Engineer: Which surface of the target does the binder cover?

Analyst: A stretch of strands and a neighbouring helix on the bacterial UPF0102 protein DMD41_03130, where hydrophobic side chains lie among arginines. Both the complexes and the binding outcomes here are computed predictions, with nothing measured.

Engineer: The target sequence is MRSGLRSDPQEWTDERHRQGLAGERQAIRYLQSRGWFVLAHRFRMGRTEIDLVARRGRLVAFIEVKARRSDAFGSPLEAVTGAKRRELVKAARAWVDRLGRPTDVYRFDCIALTGDRLEHLEDAFRPGWR

The starting 90-residue minibinder is MEYQVHRDEEATYVSLLFEGEDGDATLVVVLFADGTVRGFLNFGENYLTAVREPDADEWSIKYHKAEDSDIELDVDEFRELLELALELAA

Here is the predicted structure of the unmutated complex.
Amino acid sequence: MRSGLRSDPQEWTDERHRQGLAGERQAIRYLQSRGWFVLAHRFRMGRTEIDLVARRGRLVAFIEVKARRSDAFGSPLEAVTGAKRRELVKAARAWVDRLGRPTDVYRFDCIALTGDRLEHLEDAFRPGWR
Amino acid sequence: MEYQVHRDEEATYVSLLFEGEDGDATLVVVLFADGTVRGFLNFGENYLTAVREPDADEWSIKYHKAEDSDIELDVDEFRELLELALELAA
Repeated sequence: MRSGLRSDPQEWTDERHRQGLAGERQAIRYLQSRGWFVLAHRFRMGRTEIDLVARRGRLVAFIEVKARRSDAFGSPLEAVTGAKRRELVKAARAWVDRLGRPTDVYRFDCIALTGDRLEHLEDAFRPGWR
Repeated sequence: MEYQVHRDEEATYVSLLFEGEDGDATLVVVLFADGTVRGFLNFGENYLTAVREPDADEWSIKYHKAEDSDIELDVDEFRELLELALELAA
């Protein structure tokens, strides 16, 4: 049991915020090493945030970065609920409508981080738009 | 303030992430090859959009204010941020 993680609720919150940002920066480095260009980090629309918007050729991916505990299990896709997906689609729509190029193709991806391992799940869900 | 600049043959993207007392704000500016510039700034639950056509001297700016927000961003301040982004794109 990690007693330090539960000694102070404020410390819990601060640690999670730092861990989230560190993971997002790790994902940025990974993407860049694979030929992606990060167009925006923490792109927001209202209360909804897309962790990363990245481009490779004509493909623009809206990417959610998730940390996973240990070597467990399960699909990272289960961590992105239907309600969360709807919110992400709304923010992505703002990007497409206001900043998109007519020839771009869009996709939603997930990057799962487990310790020092990184898994890039391409086409993690479909937004239902054209 | 963190920023990213990406250039290709069709556009230059500049994104700026600001951390503030009322939360983060994100500005994204895209300069297209034909000279069109588009900007999007999210600040809390408010956002501003901007378009400048290739031959125009003026920005077309729209402010989308949340109903219960007391926070206002001055349109002139937004214009200054757009110009800063264009300087970073150069």

What happens with the binder swaps V28D, R38K and Y47F together?

Analyst: V28 rests against target F43, W95 and L99, R38 grazes target D97, R98 and L99, and Y47 lies on target M45. The modelled interface deteriorates, and no reliable pose emerges. Burying aspartate in a hydrophobic patch may be costly, but the swaps cannot be separated.

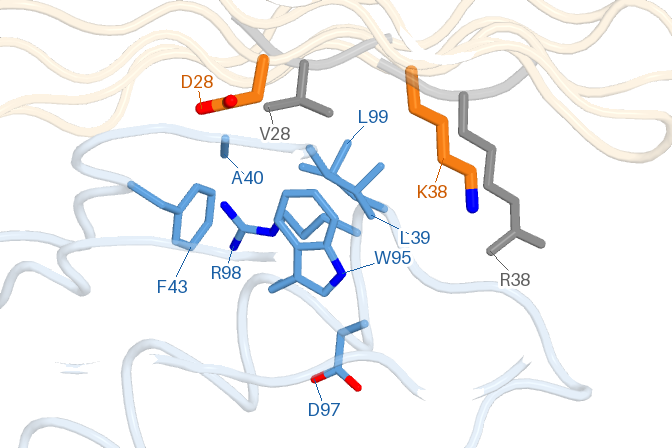
V28D and R38K near target F43, W95, R98 and L99, with old side chains gray, new ones orange and target residues blue. Dashes in these pictures mark polar contacts in a single prediction; the text goes by what most predictions agree on, which may be fewer bonds.

Engineer: What about A11E, on the binder's second strand?

Analyst: A11 only brushes target R101. The modelled interface deteriorates sharply, leaving the binder's placement uncertain. Glutamate might seem to suit an arginine, but perhaps it lacks room or crowds the binder's acidic D8 and E10.

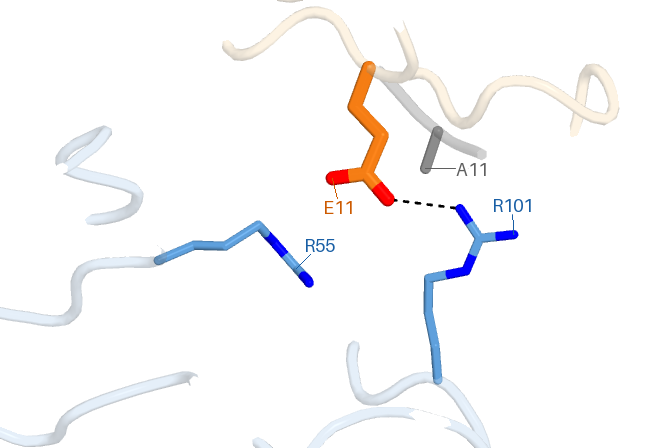
A11E with target R55 and R101.

Engineer: And G44E, in a binder loop?

Analyst: G44 makes faint contact with target G46. The modelled interface is essentially unchanged. The glutamate just reaches target H17, and the pose shifts, trading some contacts for others. The start remains the working design.

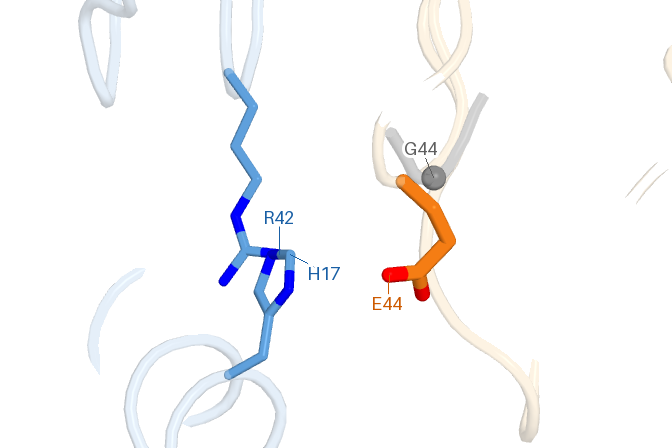
G44E near target H17 and R42, with the old binder laid onto the new pose.

Engineer: What if E10R reverses a charge on the binder?

Analyst: Loop residue E10 forms salt bridges with target R58 and R101. A large deterioration follows in the modelled interface, with no dependable pose. Arginine probably replaces attraction with repulsion in this basic region.

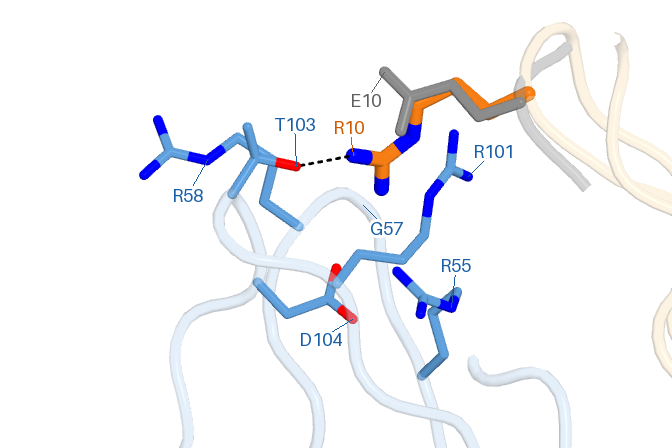
E10R with target R55, R58, R101 and T103.

Engineer: How does G20F fare?

Analyst: G20, on the binder's second strand, has no lasting target contact. The modelled interface improves, so this becomes the working design. In a shifted pose, F20 and binder F18 meet target L5, while binder L17 meets target W12. The added hydrophobic contact plausibly helps.

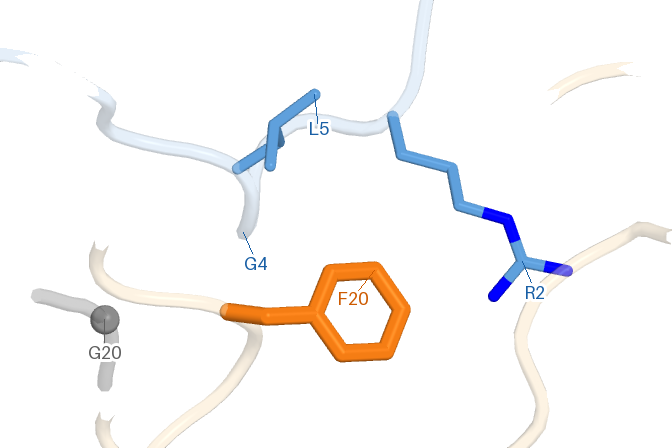
G20F near target R2, G4 and L5, with the old binder laid onto the new pose.

Engineer: What does E2M do, near the binder's N-terminus?

Analyst: E2 touches target P9, pairs with R25 and hydrogen-bonds to H41. Here the modelled interface deteriorates. Methionine finds target W12, but binder E19 loses its backbone hydrogen bond to target R6. The new nonpolar contact apparently cannot repay the polar ones lost.

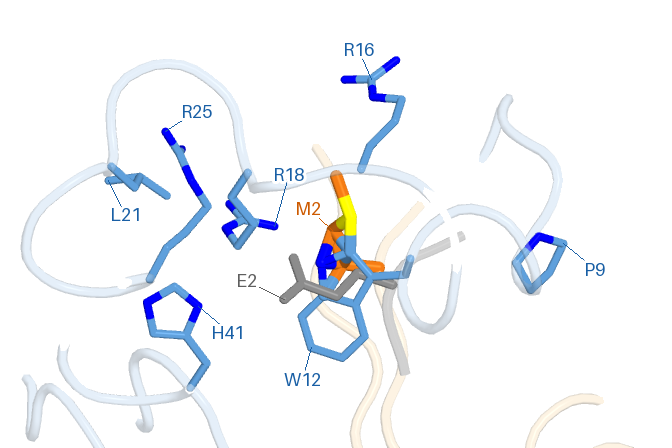
E2M with target P9, W12, R25 and H41.

Engineer: And L16R, on the binder's second strand?

Analyst: L16 makes no consistent contact with the target. The modelled interface improves greatly, and the working design now carries G20F and L16R. R16 stays off the target too, but the pose moves: binder H6 and D8 engage target R55, and binder E10 hydrogen-bonds to target T103. The effect seems indirect, and the contacts do not reveal its cause.

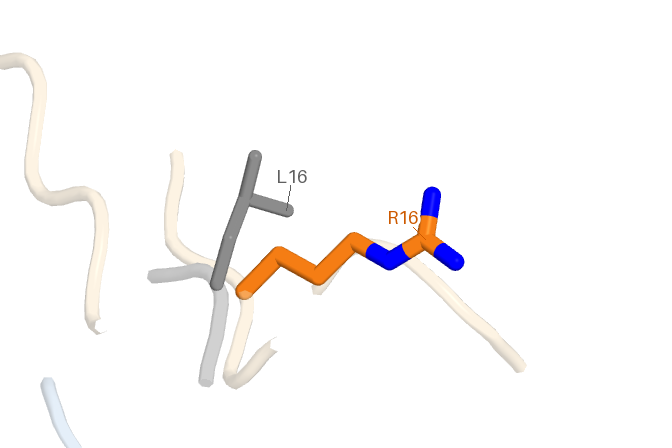
L16R, with no target residue close enough to draw.

Engineer: What comes of combining E9L, E10D and S15M?

Analyst: Binder E9 is clear of the target, E10 holds target R101 and T103, and S15 hydrogen-bonds to the backbone of target L39. The modelled interface deteriorates badly. As the pose shifts, D10 pairs with target R58, giving up the R101 salt bridge and T103. M15 lies against target L39 and A40 without the hydrogen bond, and L9 touches nothing steadily. Either polar loss could contribute.

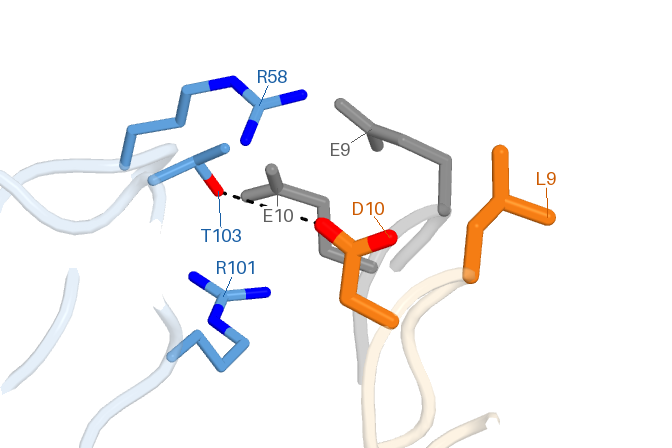
E10D and E9L near target R58, R101 and T103.

Engineer: How does G44E behave in the present working design?

Analyst: Binder G44 now skims target R44 and G46. The modelled interface holds level. Glutamate skims the same residues, apparently adding nothing firm, and is not kept.

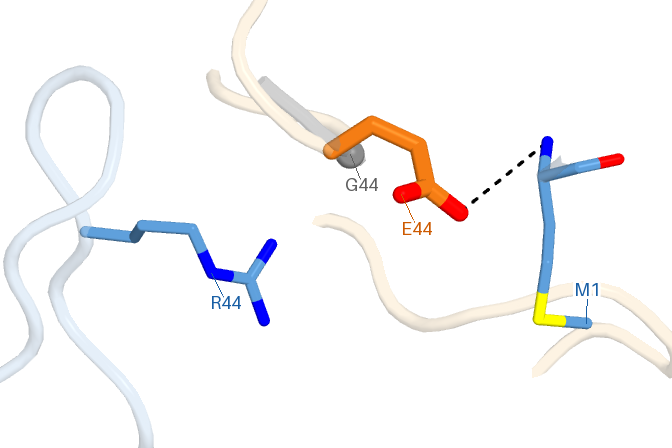
G44E with target M1 and R44.

Engineer: What about L17R, H64E and S69D together?

Analyst: Binder L17 leans on target H41 and R42, while H64 and S69 have no regular target partners. The deterioration of the modelled interface is large. The new acids also stay off the target, but R17 sits near target R25 and R42, and the pose shifts. Repulsion is a likely contributor, though no design isolates it.

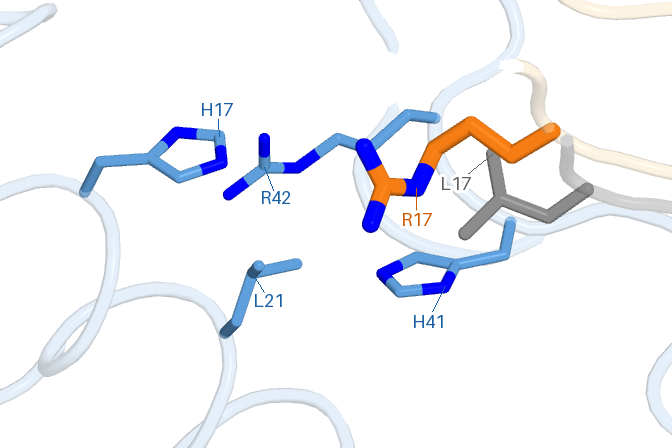
L17R with target H17, L21, H41 and R42.

Engineer: And the combination of Q4L, E19T and T26Y?

Analyst: Binder Q4 grazes target Q32 and V38, E19 pairs with target R25, and T26 hydrogen-bonds to the backbone of target H41 and R42. The modelled interface deteriorates severely, with no trustworthy pose. Removing the salt bridge or wedging tyrosine against the backbone might each be responsible.

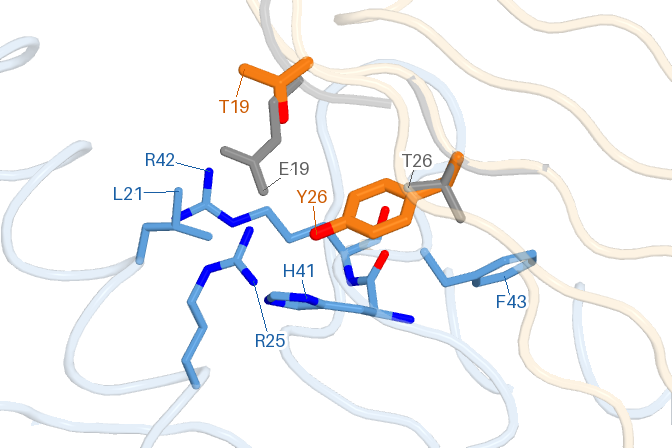
T26Y and E19T near target R25, H41 and R42, with the variant laid onto the earlier design's pose.

Engineer: What does the charge reversal E9K do?

Analyst: E9, in a binder loop, has no settled target contact. There is little change in the modelled interface. Lysine finds no partner either, which probably explains the tolerance. The working design keeps E9.

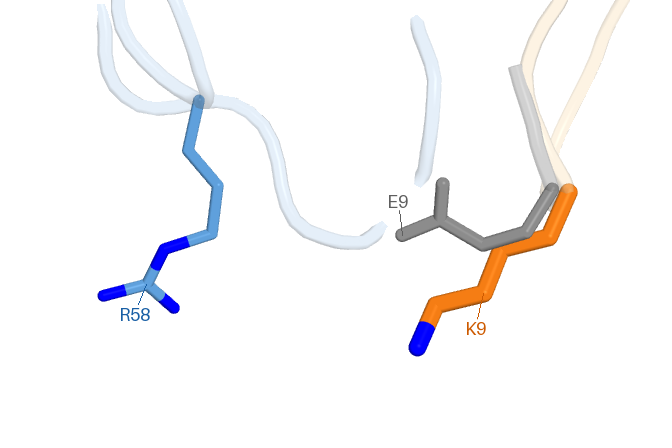
E9K with target R58.

Engineer: What about T26L alone?

Analyst: T26, on the binder's third strand, touches target R42 and bonds to the backbone there and at H41. The modelled interface deteriorates markedly. Leucine contacts target A40 and H41 without those hydrogen bonds, the pose shifts, and binder H6 and D8 release target R55. This suggests the position needs a small hydroxyl side chain.

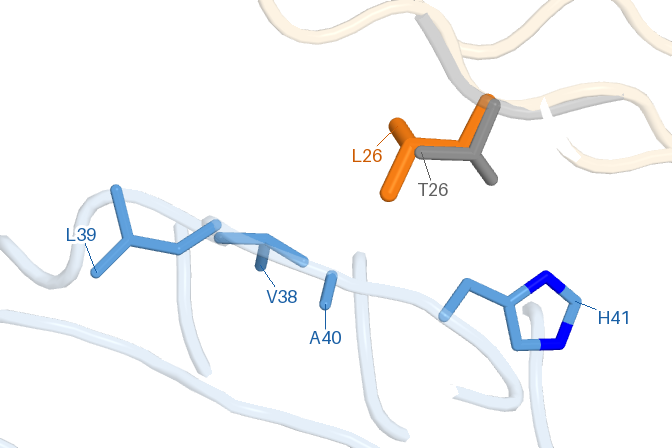
T26L near target L39, A40 and H41, with the old binder laid onto the new pose.

Engineer: And R38L, on the binder's fourth strand?

Analyst: R38 lies along target R98. This brings a steep deterioration in the modelled interface. Leucine moves to target L99, while binder H6 and D8 lose target R55, and binder E10 its hydrogen bond to target T103. Arginine's length may help seat the binder, though the link to those losses is unclear.

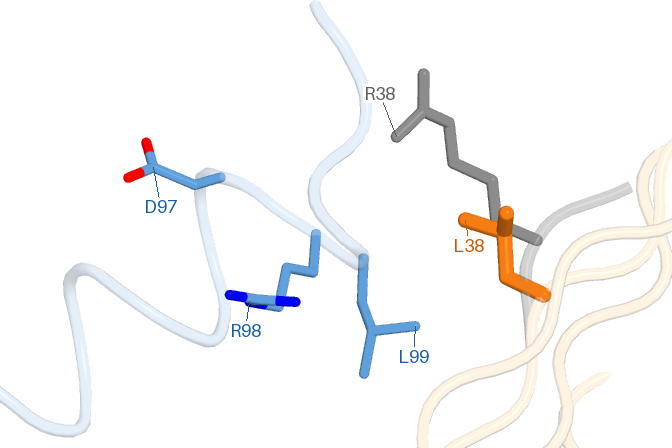
R38L with target D97, R98 and L99.

Engineer: How does F40I fare on that same strand?

Analyst: F40 covers target F43, R44 and M45. The modelled interface neither improves nor deteriorates appreciably. Isoleucine keeps target F43 and M45 and adds R98 and L99, but binder H6 and D8 lose target R55. An aromatic ring seems dispensable, though the swap is not adopted.

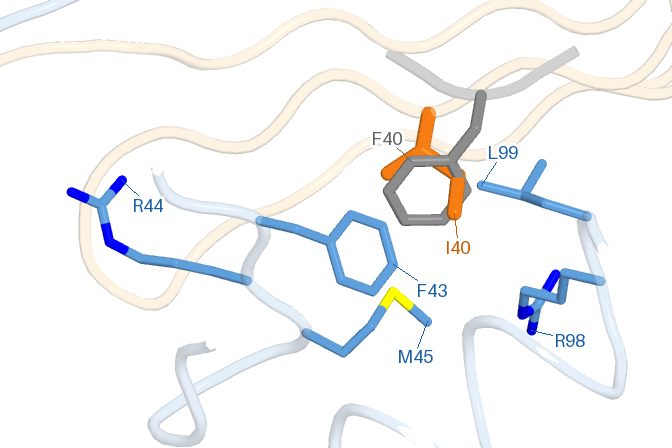
F40I with target F43, M45, R98 and L99.

Engineer: What happens with T26S, F40Q and G44E together?

Analyst: Binder T26 bonds to the backbone of target H41 and R42, F40 covers target F43 through M45, and G44 skims target R44 and G46. The modelled interface improves, and all three enter the working design. In a shifted pose, S26 keeps the H41 backbone bond. Q40 still touches target F43 and hydrogen-bonds to R98 and the R44 backbone, while E44 bonds to target H17 and R44. This polar network may explain the gain, but no single swap can be credited, and G44E alone made little difference.

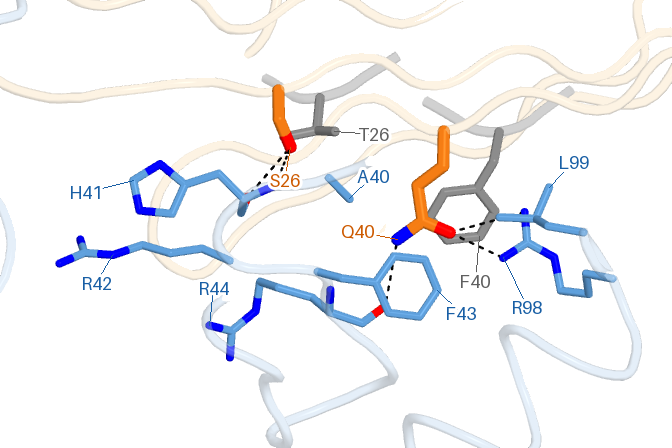
F40Q and T26S with target H41, F43, R44 and R98.

Engineer: Which design is best overall?

Analyst: That one, carrying L16R, G20F, T26S, F40Q and G44E. Its modelled interface is confidently predicted and greatly improved over the start.

Its sequence is MEYQVHRDEEATYVSRLFEFEDGDASLVVVLFADGTVRGQLNFEENYLTAVREPDADEWSIKYHKAEDSDIELDVDEFRELLELALELAA

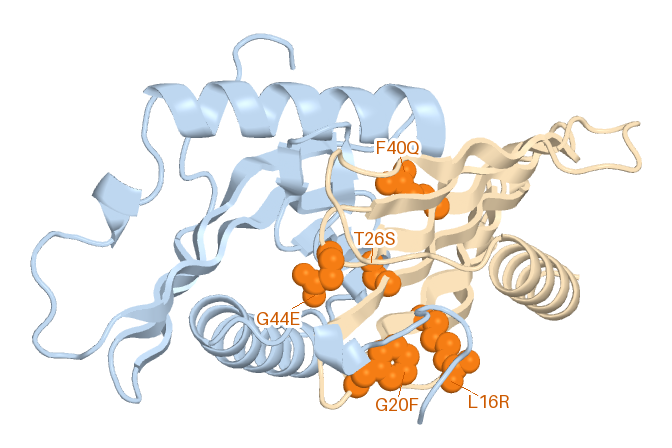
The whole final complex, with the target pale blue, the binder pale orange and side chains that differ from the start as orange spheres.

Engineer: So what does this target want from a binder?

Analyst: The predictions favor acids at binder positions 8 and 10, facing target R55, R101 and T103. They favor hydrophobic side chains at binder 17, against target I28 and V38, and at 28, 30 and 32, over target W95 and L99, with binder Y13 on target L39 and R101.

Along the target backbone from H41 to R44, they favor hydrogen bonding: a small hydroxyl at binder 26 and, as part of a combination, glutamine at 40 and glutamate at 44. Binder R16, F20 and R38 are worth keeping, although R16 seems to act indirectly.

They disfavor arginine at binder 10, glutamate at 11, methionine at 2 and leucine at 26 or 38. Less certainly, because these came with other swaps, they disfavor aspartate in the hydrophobic patch at binder 28 and arginine at 17, beside the target's own arginines.